Side-chain preferences of a nanobody modelled against CbpM

A phenylalanine on a helix of CbpM, the chaperone modulatory protein of Coxiella burnetii, marks the site examined here, among aliphatic and charged neighbours. Every structure below is computed, and every verdict on binding comes from a prediction rather than a measurement.

Target sequence: MTKQIIKGIIIERSSPLKIDELSQAVHLRREIIIEMVEHRLIEPEGSSPTSWKFDNVCLKRAKIAASFYRDLEINMPGIAIALDLLDKIEHLEQRLRTLERFENQE

Starting nanobody: QVQLQESGGGLVQPGGSLRLSCAASGFTFGEVLMSWVRQAPGEGREWVSFIAVRGGPAYYADSVKGRFTIARDNVKNTLYLLMDSLKSDDTAVYYCAKIERISDSSVRFYWGQGTQVTVSS

Here is the predicted structure of the unmutated complex.
Amino acid sequence: MTKQIIKGIIIERSSPLKIDELSQAVHLRREIIIEMVEHRLIEPEGSSPTSWKFDNVCLKRAKIAASFYRDLEINMPGIAIALDLLDKIEHLEQRLRTLERFENQE
Amino acid sequence: QVQLQESGGGLVQPGGSLRLSCAASGFTFGEVLMSWVRQAPGEGREWVSFIAVRGGPAYYADSVKGRFTIARDNVKNTLYLLMDSLKSDDTAVYYCAKIERISDSSVRFYWGQGTQVTVSS
Repeated sequence: MTKQIIKGIIIERSSPLKIDELSQAVHLRREIIIEMVEHRLIEPEGSSPTSWKFDNVCLKRAKIAASFYRDLEINMPGIAIALDLLDKIEHLEQRLRTLERFENQE
Repeated sequence: QVQLQESGGGLVQPGGSLRLSCAASGFTFGEVLMSWVRQAPGEGREWVSFIAVRGGPAYYADSVKGRFTIARDNVKNTLYLLMDSLKSDDTAVYYCAKIERISDSSVRFYWGQGTQVTVSS
């Protein structure tokens, strides 16, 4: 069995997470998840912490954010900058790979 | 593989200055997010500064803003931290860090052995 288990609940990756499930998945307190949303590191559907639903995109970003928060101990504006820079690097690398294939006539 | 070697640390009086260097090899330096972090005795690691790829904007922790300057030399594959107006609270081992995205949901940090900065009271 390779499924991830959180608080005795088997979470399928295609299902949205509630705030407590996300908190368990990234090993951060609920208050830190709220800060991530307030600083727009992740953008759940819903109008309040109790109604928020975090999709797989949110979960992936939250895992990266948690690494910065826990291991580098930086504030939320700093994490937002780091995530944006990592996204820009990946985007530029994808554009370079596309241009290289075009020039080489794949 | 990835090699990071910090240098330039030492003993300095409060109000003094130091310049740290980090020689990097084993990866394409100019296209990687780089950082300085520090660790004081008995504490966890604290982020000091980021510098964007290709010498773009620099970002600083509030505790060092206005006193420290990060720079990168993509020709020499060297990261710098210029430290001015040093305080006893700046005493720590300073690490150069490379930040690598492994997947859509994970990052890996690479560190050097660090260089000791001691600000004597």

Numbering is sequential along each chain, not by an antibody scheme. That phenylalanine, target F68, initially meets binder F50 in CDR2 and I99, V107 and F109 in CDR3, while the framework covers target L72 and I74. Each step mutates the binder, beginning from the best design so far.

Step 1, R54K/Y59W/S105K, ranks far worse than the start. In CDR2, R54 originally grazes target L92 and Y59 rests on I81 and L85; in CDR3, S105 lies against target K60 and K63. A lysine there may be repelled, but the mutant has no reliable pose and the cause cannot be isolated.

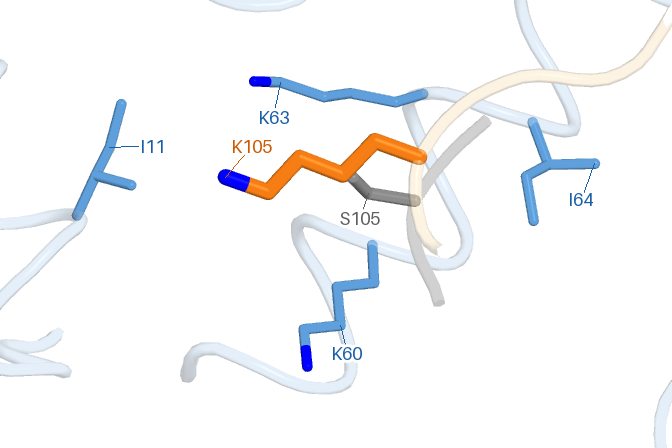
S105K beside target K60, K63 and I64, with the old side chain gray, the new one orange and target residues blue. Each close-up shows one of several predicted models, with close polar atoms joined by dashes; some don't hold up in repeat predictions, and the text doesn't count them.

Step 2, V107W/F109Q, greatly underperforms in silico. These CDR3 residues originally cover target I64, S67, F68, D71 and L72, and the model cannot place the mutant with confidence. Tryptophan may be too bulky at 107, and glutamine may be too polar to replace the ring at 109.

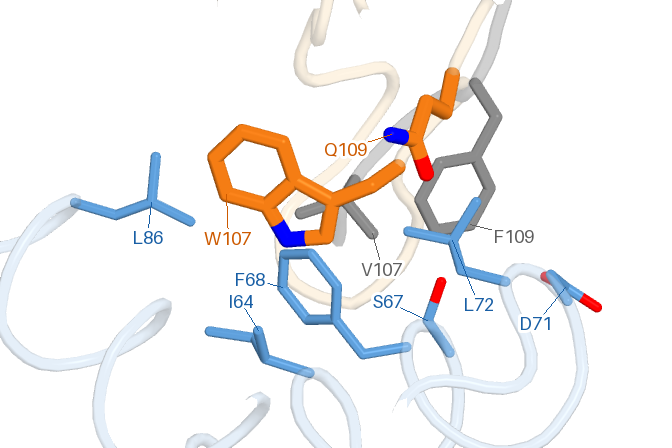
V107W/F109Q with target I64, S67, F68, D71 and L72.

With R101L/D104E in step 3, computed binding goes down. In CDR3, E104 keeps the salt bridge to target K60, whereas L101 trades the arginine's bridge to target D87 for packing against E90. The lost charge pair is a plausible cost, and the starting design stays in place.

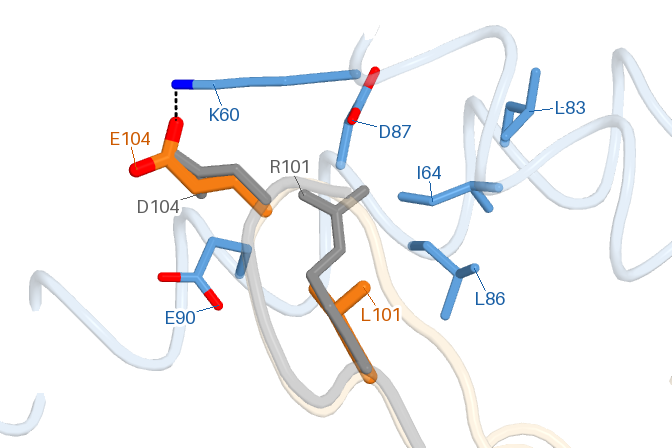
R101L/D104E with target K60, D87 and E90.

Step 4, E31Q/G55V/V107I, ranks better and becomes the best design so far. Binder I107 retains the valine's contacts with target I64 and F68 and adds S67. In CDR1, Q31 brushes target L92, E93 and L96 as well as I89. In CDR2, position 55 makes no lasting contact before or after, and V53 leaves target I89. Fuller packing at 107 or removal of an acid near target E93 could explain the gain.

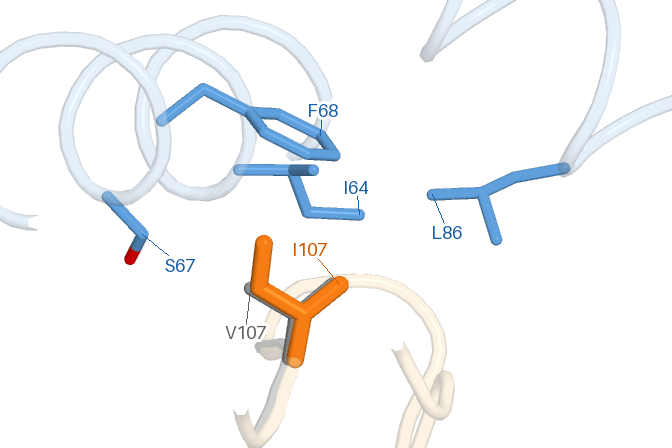
V107I with target I64, S67 and F68.

Step 5, Q31Y/R101L/I107V, leaves computed binding about level and is not kept. Binder Y31 settles on target L92 and E93, which glutamine only skims. Meanwhile, L101 exchanges the bridge to target D87 for contact with I64, and V107 gives up target S67. The ring's packing, with new contacts from framework W47 to target N75 and I81, may offset those losses.

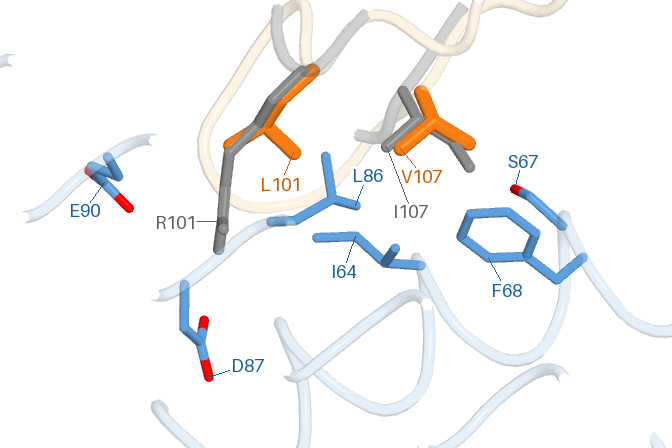
I107V and R101L with target I64, S67, F68 and D87.

After step 6, L33E/I99L/S105Y, the design is far less likely to bind, by the model. Beforehand, CDR1 L33 sits on target A82, L85 and L86, binder I99 on target F68, and binder S105 on target K60 and K63. No dependable pose emerges. Burying a carboxylate at 33 is a likely penalty, although either CDR3 mutation could contribute.

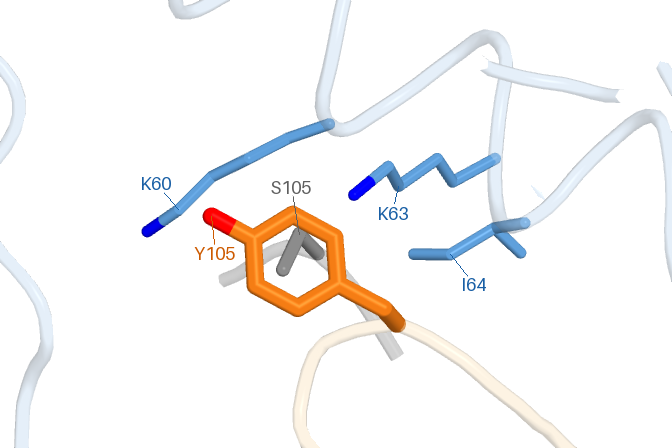
S105Y with target K60, K63 and I64.

Step 7, G30N/D104E, ranks about the same, so the step 4 design stands. CDR1 position 30 has no persistent target contact in either form, and binder E104 pairs with target K60 as aspartate does. Either acid length appears acceptable. Contacts gained elsewhere, including a hydrogen bond from binder Y59 to target K88, bring no evident benefit.

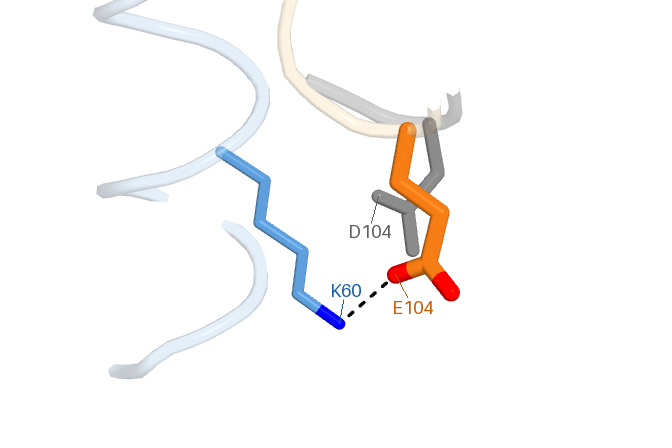
D104E with target K60.

Step 8, D104Y/F109S, is expected to give a much weaker binder. Y104 still lies against target K60 but cannot form the salt bridge, and S109 keeps target L72 while losing F68 and D71. Binder S105 and I107 also slip from target K60 and I64, respectively. Removing the acid and the ring together seems to loosen CDR3.

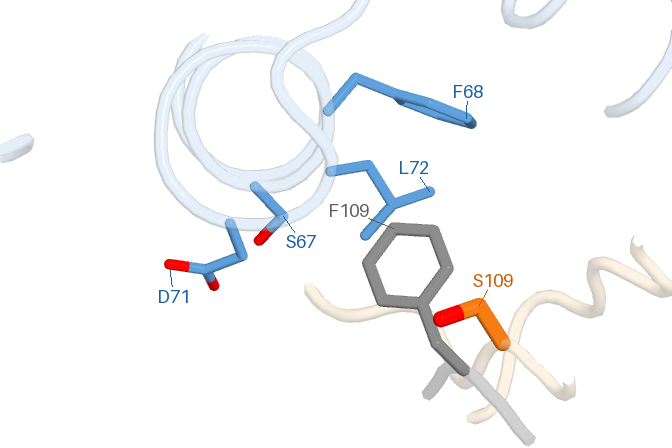
F109S with target F68, D71 and L72.

Computed binding falls sharply in step 9, R101F/D104Q/I107V. The mutations remove the CDR3 charges that pair with target D87 and K60 and shorten the side chain over target S67. Without a trustworthy pose, the new contacts are unknown. Since the starting design accommodates V107, the changes at 101 and 104 are the likelier cause.

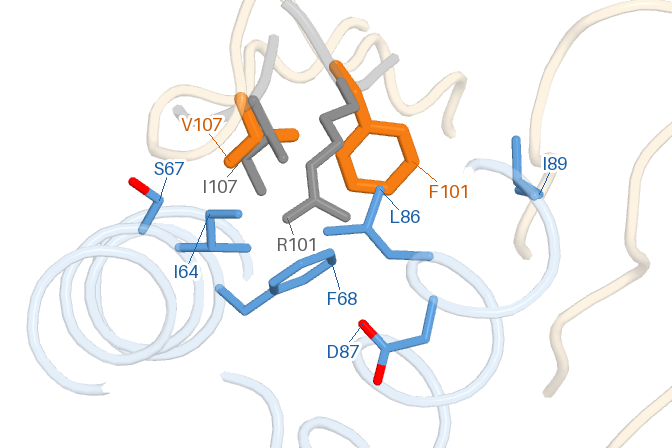
R101F and I107V with target I64, F68, L86 and D87.

Step 10, Q31F/D104E, outperforms the best design so far in silico, and both mutations are carried forward. Binder F31 packs against target I89, L92 and E93, where glutamine makes only glancing contact, and E104 preserves the bridge to target K60. Given the level result of step 7, the likelier source of the gain is the ring, which suits this partly aliphatic helix face.

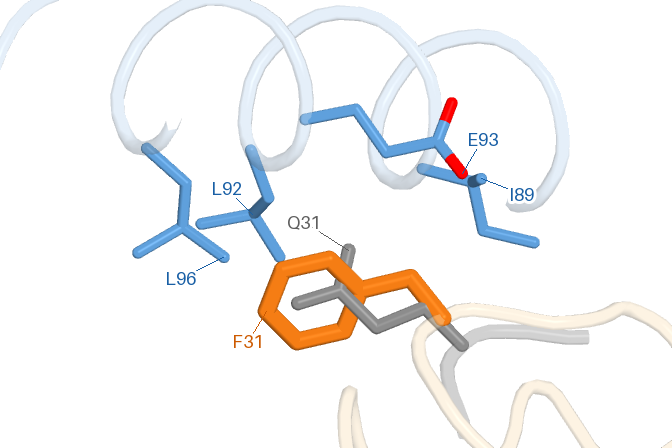
Q31F with target I89, L92, E93 and L96.

Step 11, F29S/A97V, makes little difference to the ranking and is set aside. Neither position, 29 in CDR1 or 97 at the base of CDR3, holds a target contact before or after. Small shifts elsewhere may cancel: binder F109 gains target S67, for example, while binder F31 loses target E93.

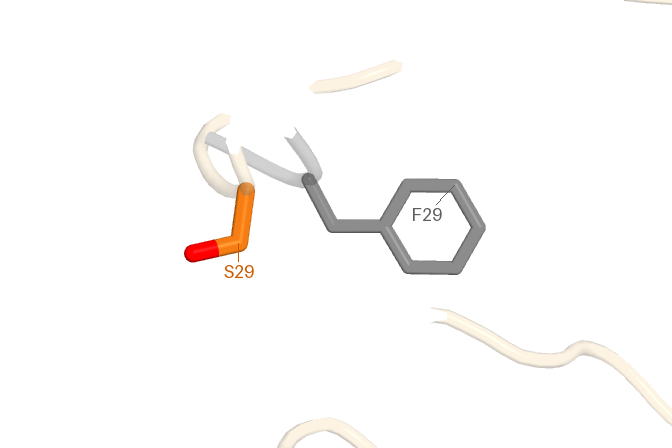
F29S, with no target residue near enough to be drawn.

Step 12, F29S/G30N, probably ranks worse. Both CDR1 positions, previously without stable contacts, now reach the target: S29 hydrogen-bonds to E93 and N30 grazes L96. However, binder F50 leaves target F68, and framework R45 loses its backbone pairing with target E73. An exposed hydrogen bond, which competes with water, may not repay that rearrangement.

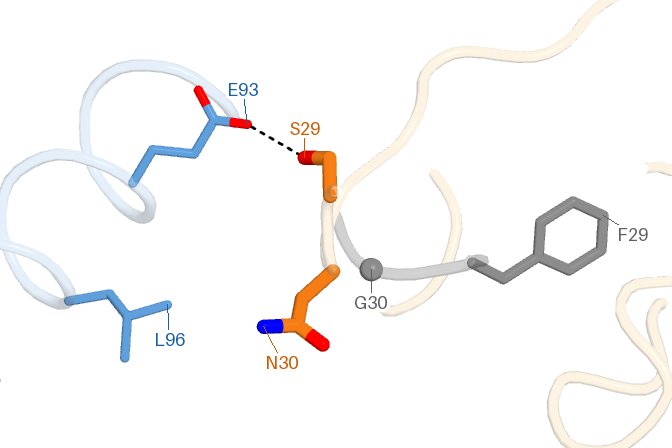
F29S/G30N near target E93 and L96, with the old binder laid onto the new pose.

In step 13, A52L/S103N, computed binding probably goes down. In CDR2, L52 adds target K88 to the alanine's contacts with L85 and I89, while CDR3 position 103 only skims target I64 in either form. Binder F31 loses target I89 and E93, suggesting that the larger residue at 52 displaces it along the helix.

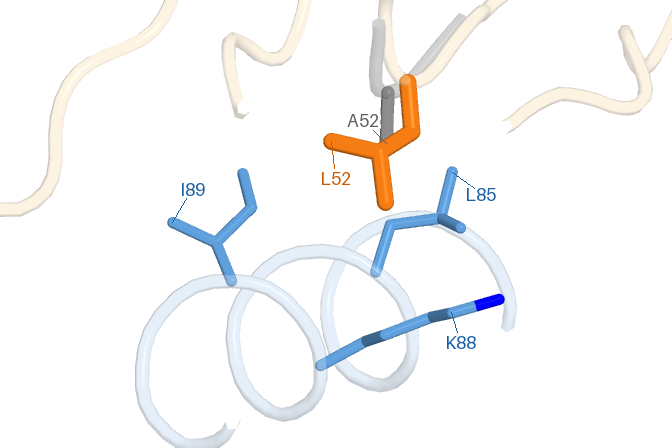
A52L with target L85, K88 and I89.

Step 14, F31R/V32S, underperforms in silico. Binder R31 forms salt bridges with target E93 and E100 but abandons the ring's packing on I89 and L92, and neighbouring S32 loses the valine's faint contact with target I89. Hydrophobic coverage appears to be worth more here than charge pairs, though the two mutations are not separated.

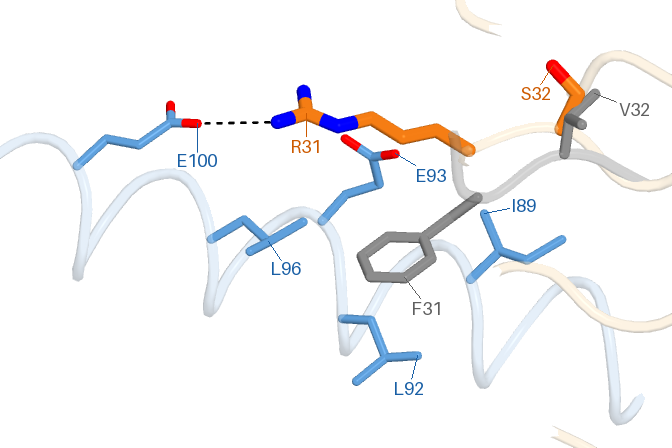
F31R/V32S with target I89, L92, E93 and E100.

Step 15, F31M/Y59I, yields a design less likely to bind, by the model. Binder M31 keeps target L92 and E93 but exchanges I89 for L96. I59 meets target I81 and L85 as tyrosine does, while binder F50 loses target F68. Aliphatic chains may cover these surfaces less well than flat rings.

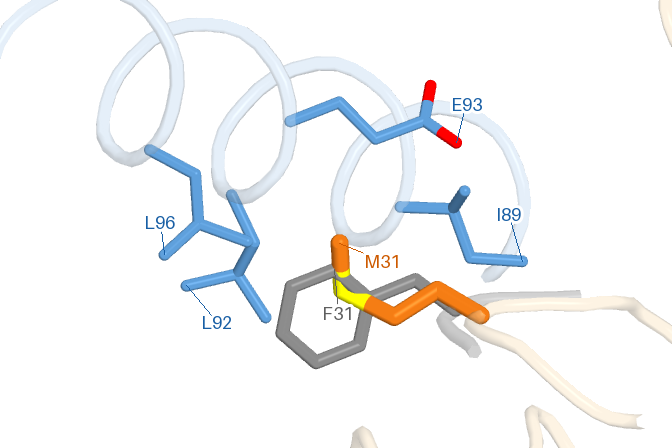
F31M with target I89, L92, E93 and L96.

A weaker binder is expected from V55L/F109E in step 16. In the best design so far, V55 has come to rest on target K88 and L92; leucine retains only L92. Binder E109 loses target F68 and L72 and places its negative charge beside target D71. Repulsion and lost nonpolar packing plausibly both contribute, and the step 10 design stands.

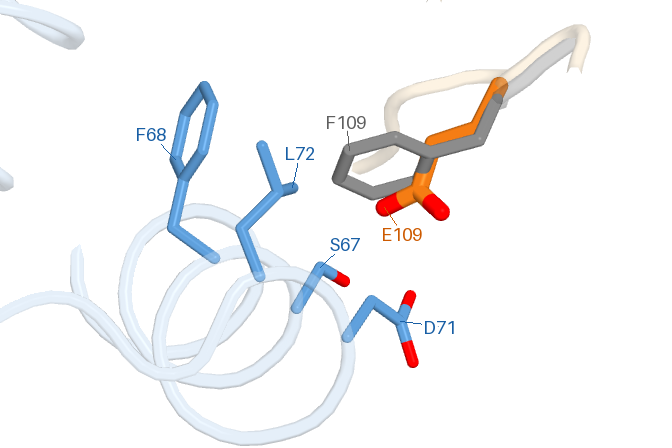
F109E with target F68, D71 and L72.

Step 17, E104D/F109W, ranks better and is kept. Binder D104 maintains the bridge to target K60. W109 still covers target F68 and L72 and now hydrogen-bonds to D71, while binder F50 gains target I81 and binder I99 leaves target F68. As the two acids seem interchangeable, the gain probably comes from the indole, which combines an aromatic face with a hydrogen-bond donor.

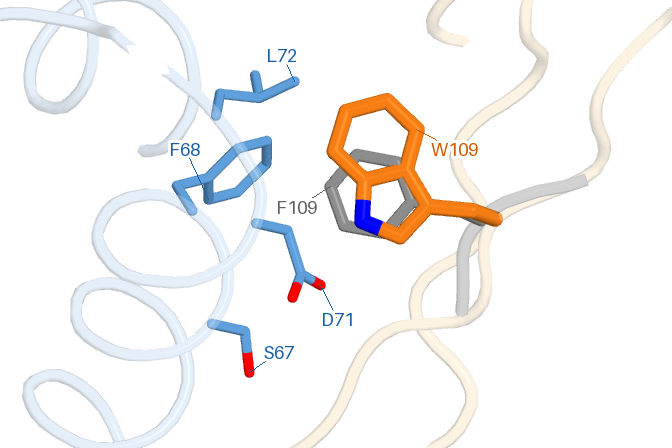
F109W with target F68, D71 and L72.

The step 17 design is the best overall. It carries E31F/G55V/V107I/F109W relative to the start, ranks far better than the start, and has a confidently predicted interface.

Final nanobody: QVQLQESGGGLVQPGGSLRLSCAASGFTFGFVLMSWVRQAPGEGREWVSFIAVRVGPAYYADSVKGRFTIARDNVKNTLYLLMDSLKSDDTAVYYCAKIERISDSSIRWYWGQGTQVTVSS

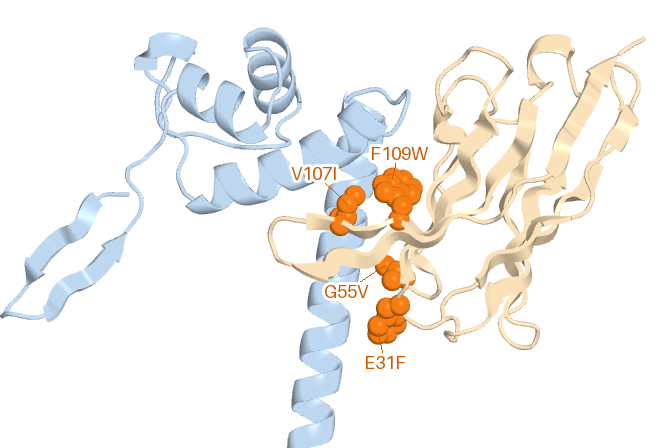
The whole final complex, with the target pale blue, the binder pale orange and side chains that differ from the start as orange spheres.

The predictions favor a binder that covers the nonpolar surfaces of CbpM and matches the charges beside them. Around target F68, this means an aromatic residue at binder 109, preferably tryptophan to engage target D71, with a branched aliphatic residue at 107 and F50 alongside. Along the target helix from I81 to L96, it means binder F31 and Y59, nonpolar L33 and V55, and probably a small residue at 52. Binder R101 pairs with target D87 and E90, and either acid at 104 pairs with target K60, while the framework backbone hydrogen-bonds to target E73.

The predictions disfavor polar or acidic replacements for the ring at 109, a charge at 33, arginine or methionine in place of F31, large residues at 105, tryptophan at 107 and loss of the acid at 104. Because every step combines mutations, each of these single-position preferences remains an inference.